# A minibinder for a Phormidesmis priestleyi DNA methyltransferase

An arginine stands out on a β-strand at the heart of this site, a long, positively charged side chain set between an alanine and an isoleucine. The target is the adenine-specific, site-specific DNA-methyltransferase of Phormidesmis priestleyi, possibly just one domain of it, and the binder has 71 residues. All structures and binding effects here are computed predictions, not experimental measurements.

Target sequence: MIRDTNPRAVVAFMVKAIAPQVGETIHDPACGTAGFLVSAYKYLREKCQPKDWKILQSSLSGIEAKSLPLMLAQMNLLLNGVEYPDVERKNSLGTPINQIGVKDQVDVILTNPPFGGEEEAKIKDNFDPKMQTAETALLFLQLIMRLLKSQPNPGRARIVVPNGTLFGDGVSAKIKEKLLTEYIL

Starting binder: MIIVIVEGRLEGNGFIVRVEVELDDDDDEIVIDISISPPQDEPPDDDMIERVIELIKRLIEEAIRRLRRRR

Backbone model:
């Protein structure tokens, strides 16, 4: 049940586009086997001066709910040179969103959160009543917007989302119809 | 690979949201970039988050319209 199925080229492209800097904190709240974290580490390693090596080593963090992907994430980070992988086993959506404070905020979020299915009712209670939904991707969007630093150095995120998950069947059907008629279908 | 990119901004203390739709042989994916434009004095509240989600919906609809033209 490993969720990291993104091609390496897509992951590398996303890291390059967001362009993290040494000294920035980077988080993946649904890290799978840590593909984004490893790619960010490799990108930053090429820019890192020897004096900043310790900062780079502590700048990456991840969360994964399932034990097997988490173990693979720890191994992946270790094998790529991160001496103390900061990855935890938990559900990022399991903390009430109003308990996310300034100390939890980060400079960069890179993630491909899990899609499909519905969250348990108690997970939805962690979110604003008017924003509660069973759709996992929409819950992760709310979480991510709370995890980004606001001032003095605003954070940024790059998020992969399936083409129909955010908006139900209407948007997904329109995208599929367009692809079938206009591209290579 | 075909990429359509649309961008929007909330007025005032807006988030900048960029949506790109990427087409490849195996999957199509939507990539959402979210950043907070300076100066932001306060973290986003629930009303701002709701407005960002509505902006994302509008940007995806615009991306779909542009994909139809790029055939």
């Amino acid at each position: 049940m490993i969720r990291d199925t993104n091609p390496r080229a897509v992951v590398a492209f996303m890291v390059k586009a967001i362009a993290p800097q040494v000294g920035e904190t980077i988080h993946d709240p649904a890290c799978g086997t840590a593909g984004f974290l490893v790619s960010a580490y490799k990108y930053l390693r090429e820019k890192c001066q020897p004096k900043d090596w310790k900062i780079l080593q502590s700048s990456l963090s991840g969360i994964e709910a399932k034990s097997l992907p988490l173990m693979l994430a720890q191994m992946n980070l270790l094998l790529n040179g991160v001496e103390y992988p900061d990855v935890e086993r938990k559900n990022s959506l399991g903390t009430p969103i109003n308990q996310i404070g300034v100390k939890d905020q980060v400079d960069v979020i890179l993630t491909n959160p899990p899609f499909g299915g519905e969250e348990e009712a108690k997970i939805k209670d962690n979110f604003d009543p008017k924003m509660q939904t069973a759709e996992t991707a929409l819950l992760f969007l709310q979480l991510i917007m709370r995890l980004l630093k606001s001032q003095p150095n605003p954070g940024r995120a790059r998020i992969v989302v399936p083409n129909g998950t955010l908006f139900g069947d209407g948007v997904s059907a329109k995208i599929k119809e367009k692809l079938l008629t206009e591209y290579i279908l | 690979m075909i990429i359509v990119i649309v961008e929007g901004r909330l007025e005032g203390n807006g988030f900048i949201v960029r949506v790109e739709v990427e087409l490849d042989d195996d999957d199509d994916e939507i990539v959402i970039d979210i950043s907070i434009s300076p100066p932001q004095d306060e973290p986003p509240d629930d009303d701002m988050i709701e407005r960002v989600i509505e902006l994302i919906k509008r940007l995806i609809e615009e991306a779909i319209r542009r994909l139809r033209r790029r055939r």

The arginine is the target's Arg158, which forms salt bridges with binder Glu20 and Asp33. The binder's third strand runs alongside it, with Ile30, Ile32 and Ile34 making backbone hydrogen bonds to target Val161, Ile159 and Ala157. The binder's helix lies across target Leu141, Met145 and Phe167. Each round is compared with the baseline, the best design so far.

## Round 1: positions 35 and 49

Serine 35 to asparagine and isoleucine 49 to aspartate give a design that is less likely to bind, by the model. In the baseline, binder Ser35 rests against target Arg156, and Ile49 sits among target Gln142, Met145 and Arg146. The variant has no reliable placement. Burying a carboxylate beside methionine is a plausible cost, though Asn35 may contribute. Neither mutation is kept.

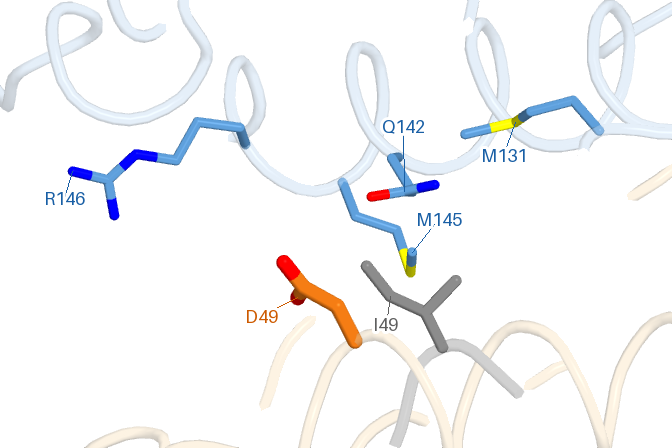
Isoleucine 49 to aspartate, with the old side chain in gray, the new one in orange, and target Met131, Gln142, Met145 and Arg146 in blue. Dashes in these pictures mark polar contacts in a single prediction; only those that persist from model to model count as bonds in the text.

## Round 2: positions 46 and 70

Changing aspartate 46 to glutamate and arginine 70 to glutamate leaves the predicted chance of binding about the same. Binder Asp46 forms a salt bridge with target Arg146, while Arg70 has no lasting contact. Glutamate keeps the charge at 46 with a longer reach, but the complex is too uncertain to show whether the bridge survives. The baseline stays.

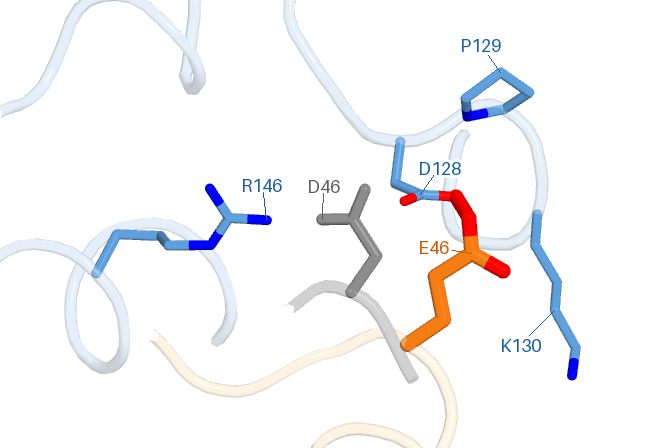
Aspartate 46 to glutamate, with target Asp128, Lys130 and Arg146.

## Round 3: positions 32 and 53

With isoleucine 32 to phenylalanine and isoleucine 53 to tryptophan, the model finds binding about as likely as before. Binder Ile32 pairs with target Ile159 and leans on Val161, while Ile53 only grazes target Met145 and Phe167. Both replacements are larger and still hydrophobic, but without a trustworthy placement there is no evidence that the rings fit. Both are dropped.

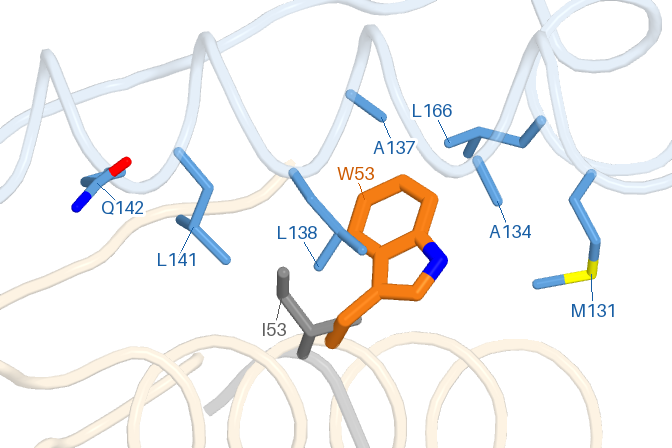
Isoleucine 53 to tryptophan, with target residues including Met131, Leu138, Leu141, Gln142 and Leu166.

## Round 4: positions 35 and 36

Serine 35 to valine and isoleucine 36 to alanine make the design more likely to bind, by the model. The old binder residues lie against target Arg156 and Pro154, respectively, and the new ones merely brush those residues and Gly155. The binder resettles, bringing its Ile53 against target Gln142.

Valine favors strand structure, and a small alanine may ease the fit beside the target's loop, but neither effect is isolated. Both mutations enter the baseline.

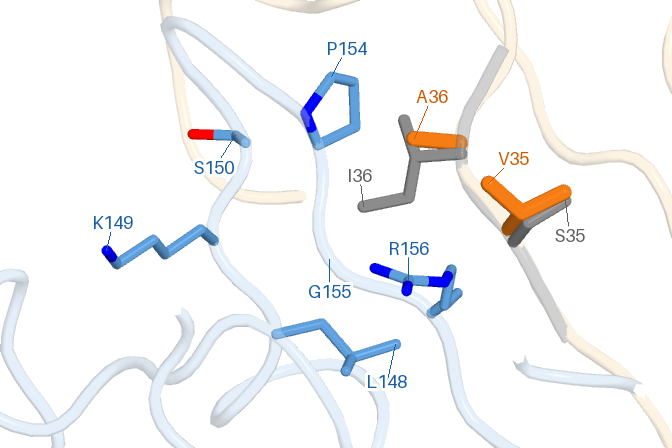
Serine 35 to valine and isoleucine 36 to alanine, with target residues including Pro154, Gly155 and Arg156.

## Round 5: position 38

Proline 38 to glycine makes no real difference to the predicted likelihood of binding. Neither residue holds a contact with the target from this binder loop, although the binder's placement changes. The extra flexibility brings no apparent benefit, and proline stays.

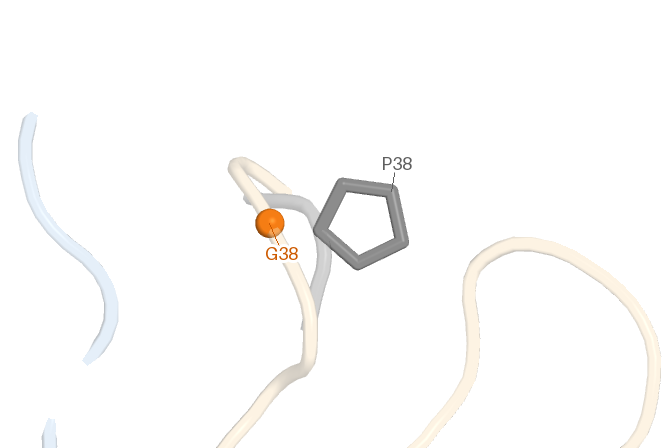
Proline 38 to glycine, with no target residue near enough to draw.

## Round 6: positions 32 and 56

After isoleucine 32 to leucine and isoleucine 56 to glutamate, the design is far less likely to bind, by the model. Binder Ile32 makes a backbone hydrogen bond to target Ile159, and Ile56 presses against target Leu141. The variant cannot be placed with confidence. A charge against Leu141 seems the likelier culprit, though leucine also suits a strand less well than isoleucine. The baseline is unchanged.

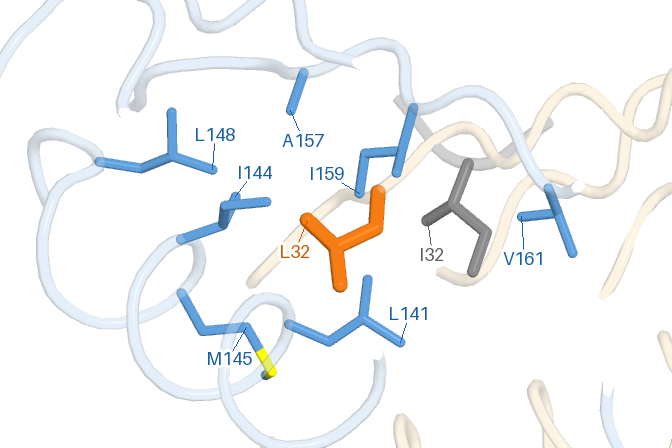
Isoleucine 32 to leucine, with target residues including Leu141, Met145, Ile159 and Val161.

## Round 7: positions 30 and 67

The model rates binding less likely with isoleucine 30 to methionine and leucine 67 to phenylalanine. Binder Met30 keeps the backbone bond and side-chain contact with target Val161, and also reaches Asn163 as the binder moves. Position 67 has no stable contact before or after. These contacts do not explain the decline, and both mutations are discarded.

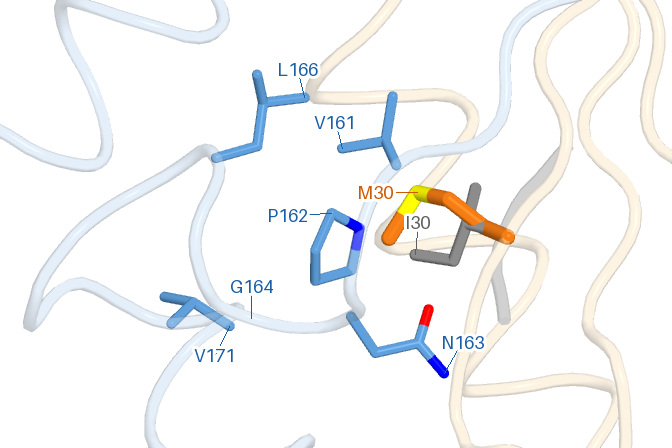
Isoleucine 30 to methionine, with target residues including Val161, Pro162, Asn163 and Leu166.

## Round 8: positions 34 and 52

Isoleucine 34 to arginine, paired with valine 52 to alanine, makes binding far less likely in the model. In the baseline, binder Ile34 bonds to the backbone of target Ala157 and nestles against Ile159, while Val52 covers target Met145. No dependable complex emerges for the variant. Adding a charge to this hydrophobic patch and shrinking its cover could both do harm, so neither is carried forward.

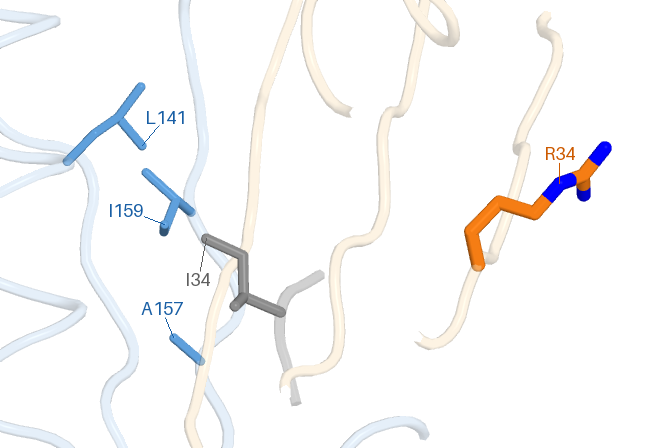
Isoleucine 34 to arginine, laid onto the earlier design's pose, with target Leu141, Ala157 and Ile159.

## Round 9: positions 64 and 70

Isoleucine 64 to arginine and arginine 70 to valine yield a design that is more likely to bind, by the model. In the current baseline, neither binder position holds a contact. With the binder repositioned, Arg64 lies against target Asn163 and hydrogen-bonds to it, backbone included, while Val70 remains unengaged.

Arginine's reach and hydrogen-bond donors suit a loop with exposed oxygens. That is a reasonable explanation, though Val70 may also help. Both join the baseline.

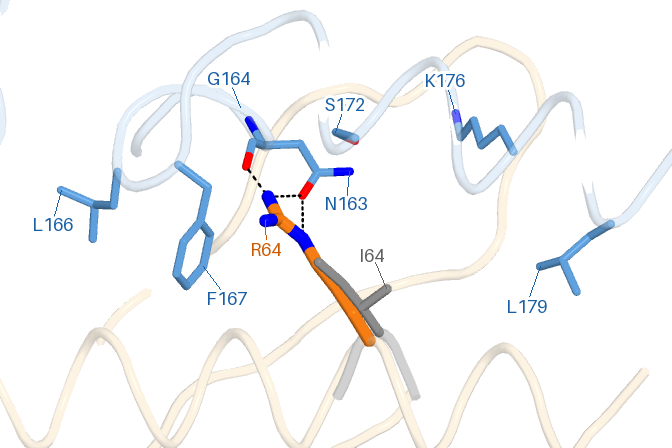
Isoleucine 64 to arginine, with target residues including Asn163, Gly164, Leu166 and Phe167.

## Round 10: position 38

On the new baseline, proline 38 to glycine leaves the design neither more nor less likely to bind, by the model. Binder Gly38 skims target Ser150, where proline had no persistent contact. The binder also shifts, and its Arg64 loses the bond to the backbone of target Asn163, which suggests that this bond is dispensable. Proline is retained.

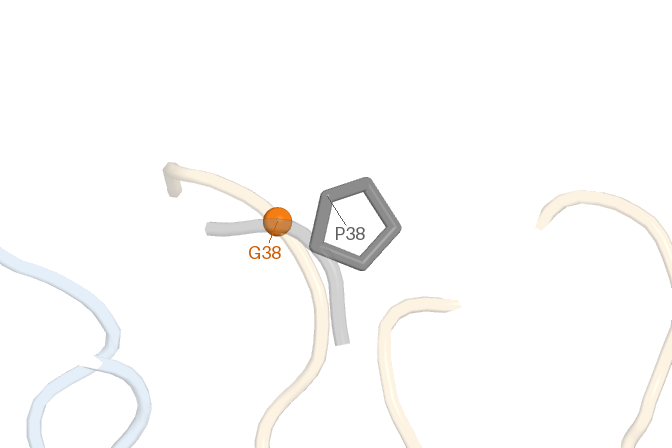
Proline 38 to glycine, with the old binder laid onto the new pose and no target residue close enough to draw.

## Round 11: positions 32 and 36

Binding becomes far less likely, by the model, with isoleucine 32 to arginine and alanine 36 to leucine. Binder Ile32 sits against target Leu141 and Val161 while pairing with Ile159, and Ala36 lightly touches target Pro154 and Gly155. The variant's placement is unresolved. Arginine is probably a poor match for those nonpolar neighbors, and leucine may crowd the loop. Both are rejected.

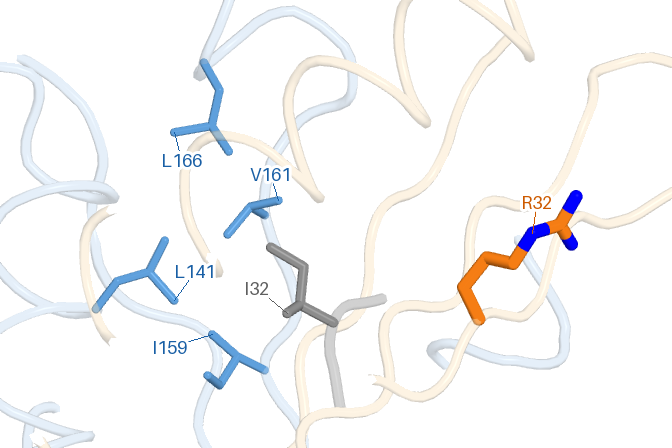
Isoleucine 32 to arginine, laid onto the earlier design's pose, with target Leu141, Ile159, Val161 and Leu166.

## Round 12: positions 22 and 60

Glutamate 22 to leucine and isoleucine 60 to glutamine leave the modelled odds of binding roughly level. Binder position 22 stays unengaged. Ile60 lies on target Leu166 and Phe167, whereas Gln60 only brushes Phe167.

As the binder adjusts, its Ile32 trades target Leu141 for Ile159, and its Ile34 gains Leu148. Binder Asp33 and Ile49 stop resting against target Arg158 and Arg146, respectively. Gains and losses may cancel, and the baseline stands.

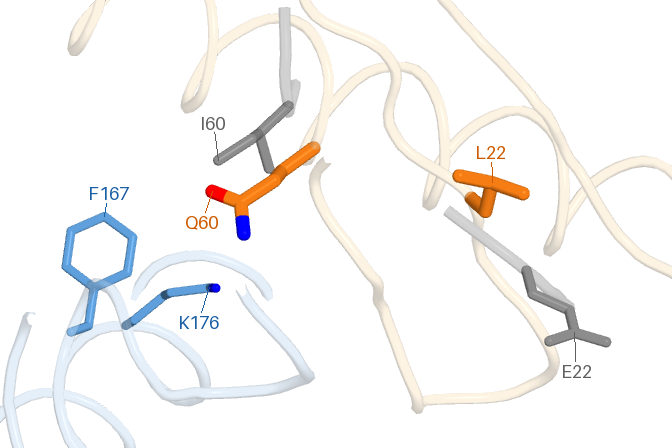
Isoleucine 60 to glutamine and glutamate 22 to leucine, with the old binder laid onto the new pose and target Phe167 and Lys176 drawn.

## Round 13: positions 41 and 46

Aspartate 41 to tyrosine and aspartate 46 to glutamate produce a design far less likely to bind, by the model. Binder Tyr41 leans on target Gln151 but lacks the backbone hydrogen bond that Asp41 makes there. Glu46 gives up the salt bridge to target Arg146 and lies against the negatively charged Asp128. The binder moves, and its Ile32 leaves target Leu141.

Charge repulsion may contribute, but Glu46 was part of a neutral pair in round 2, so Tyr41 or the changed baseline may matter too. Both aspartates stay.

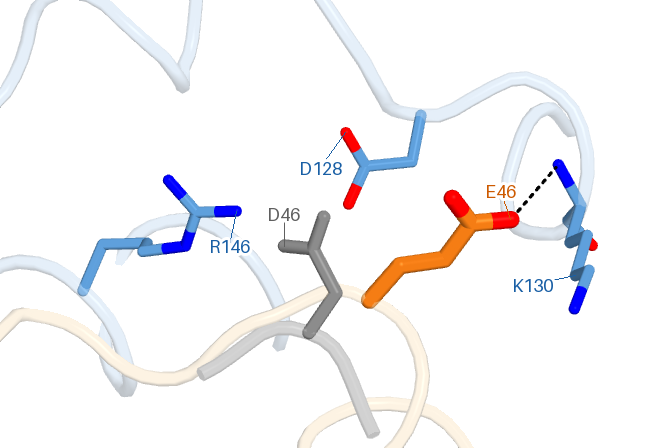
Aspartate 46 to glutamate, with target Asp128, Lys130 and Arg146.

## Round 14: position 29

With glutamate 29 to leucine alone, the design is far more likely to bind, by the model. Both binder residues lie against target Val160, but leucine offers it a fully nonpolar partner and probably avoids the cost of shielding a charge from water.

In the adjusted complex, binder Val31 also meets target Val160, Ile32 meets Ile159, and Pro43 meets Val102. Binder Arg64 loses its bond to the backbone of target Asn163, yet the gain is large. Leu29 enters the baseline.

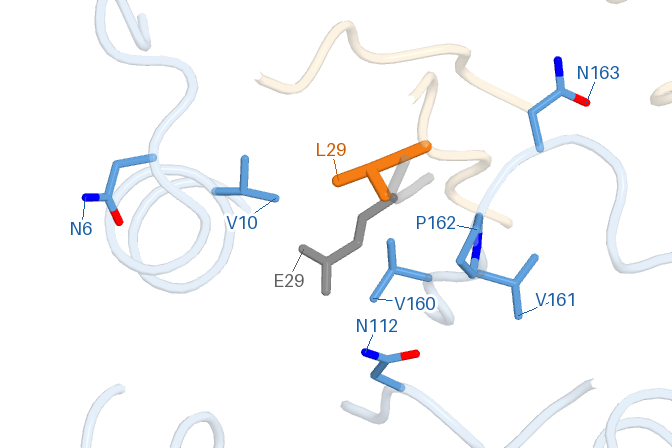
Glutamate 29 to leucine, with target residues including Val10, Val160, Val161 and Pro162.

## Round 15: positions 41 and 50

The model finds binding far less likely after aspartate 41 to valine and glutamate 50 to arginine. Binder Val41 sits closer against target Gln151 than aspartate does, and position 50 keeps touching target Met131.

The changes spread across the interface. Binder Glu22 replaces Glu20 in bridging to target Arg158, Asp28 moves from target Asn163 to Lys176, Leu29 gains target Leu180, and Pro43 loses target Val102. The local contacts do not explain the drop, though this is the second large loss involving replacement of Asp41. Neither mutation is kept.

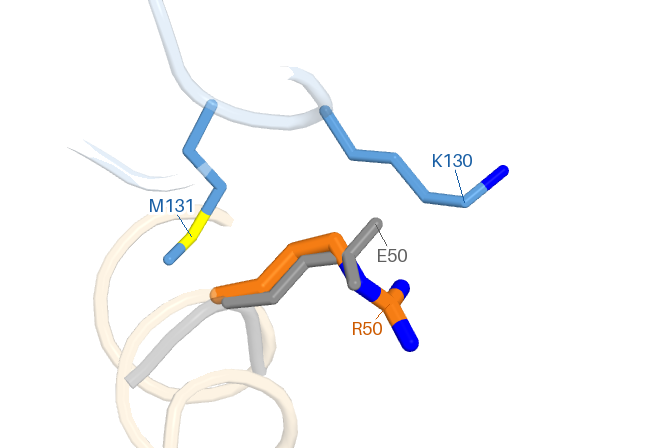
Glutamate 50 to arginine, with target Lys130 and Met131.

## Round 16: positions 39 and 57

Proline 39 to glutamate and lysine 57 to leucine leave the design much less likely to bind, by the model. Binder Pro39 fits against target Gln151 and Pro154, whereas Glu39 only grazes Gln151. Leu57 keeps the contact with target Phe167 and adds Ile175.

The binder shifts, and its Glu22 again replaces Glu20 at target Arg158. Binder Leu23 and Pro38 gain target Asn163 and Ser150, while Val31 and Pro43 lose Val160 and Val102. Removing proline may loosen the loop, but Leu57 could share the blame. The baseline holds.

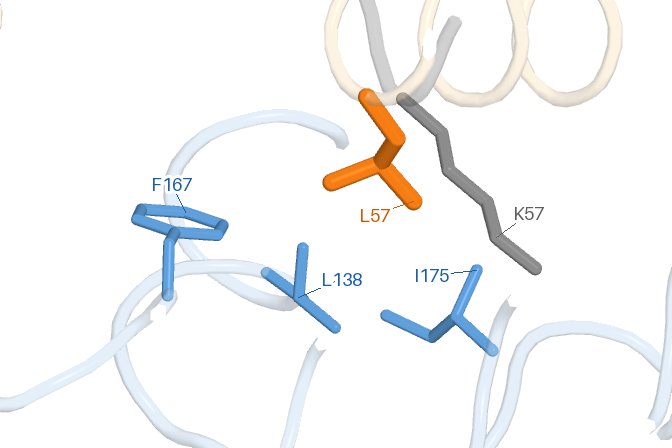
Lysine 57 to leucine, with target Leu138, Phe167 and Ile175.

## The final design

The best design comes from round 14 and carries Leu29, Val35, Ala36, Arg64 and Val70. It is far more likely to bind than the start, by the model, and its interface is predicted with confidence.

Final binder: MIIVIVEGRLEGNGFIVRVEVELDDDDDLIVIDIVASPPQDEPPDDDMIERVIELIKRLIEEARRRLRRVR

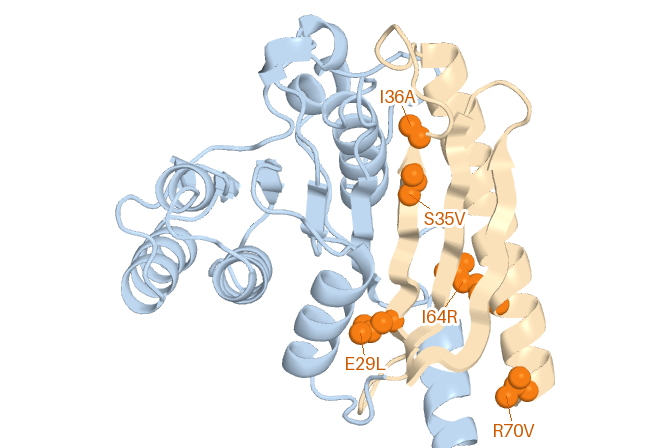
The whole final complex, with the target in pale blue, the binder in pale orange, and side chains that differ from the start as orange spheres.

## What this target wants

The predictions favor a binder strand paired with the target's backbone from Ala157 to Asn163, with isoleucines at 30, 32 and 34. The clearest single lesson is leucine rather than glutamate at binder position 29, facing target Val160 alongside Val31. Acidic residues at 20 and 33 complement target Arg158, and valine and alanine are favored together at 35 and 36.

On the binder's helix, the predictions favor hydrophobic residues at 49, 52, 53 and 56, over the target patch around Leu141 and Met145. Position 60 appears more tolerant. Asp46 pairs with target Arg146, although it too lies near Asp128. Arg64, introduced with Val70, ends up hydrogen-bonding to target Asn163 and the backbone of Leu166 and Phe167.

The model argues against charges at binder positions 32, 34, 49 and 56, and for caution in replacing Pro39 or Asp41. Each of these warnings comes from paired mutations, so the individual costs remain inferences.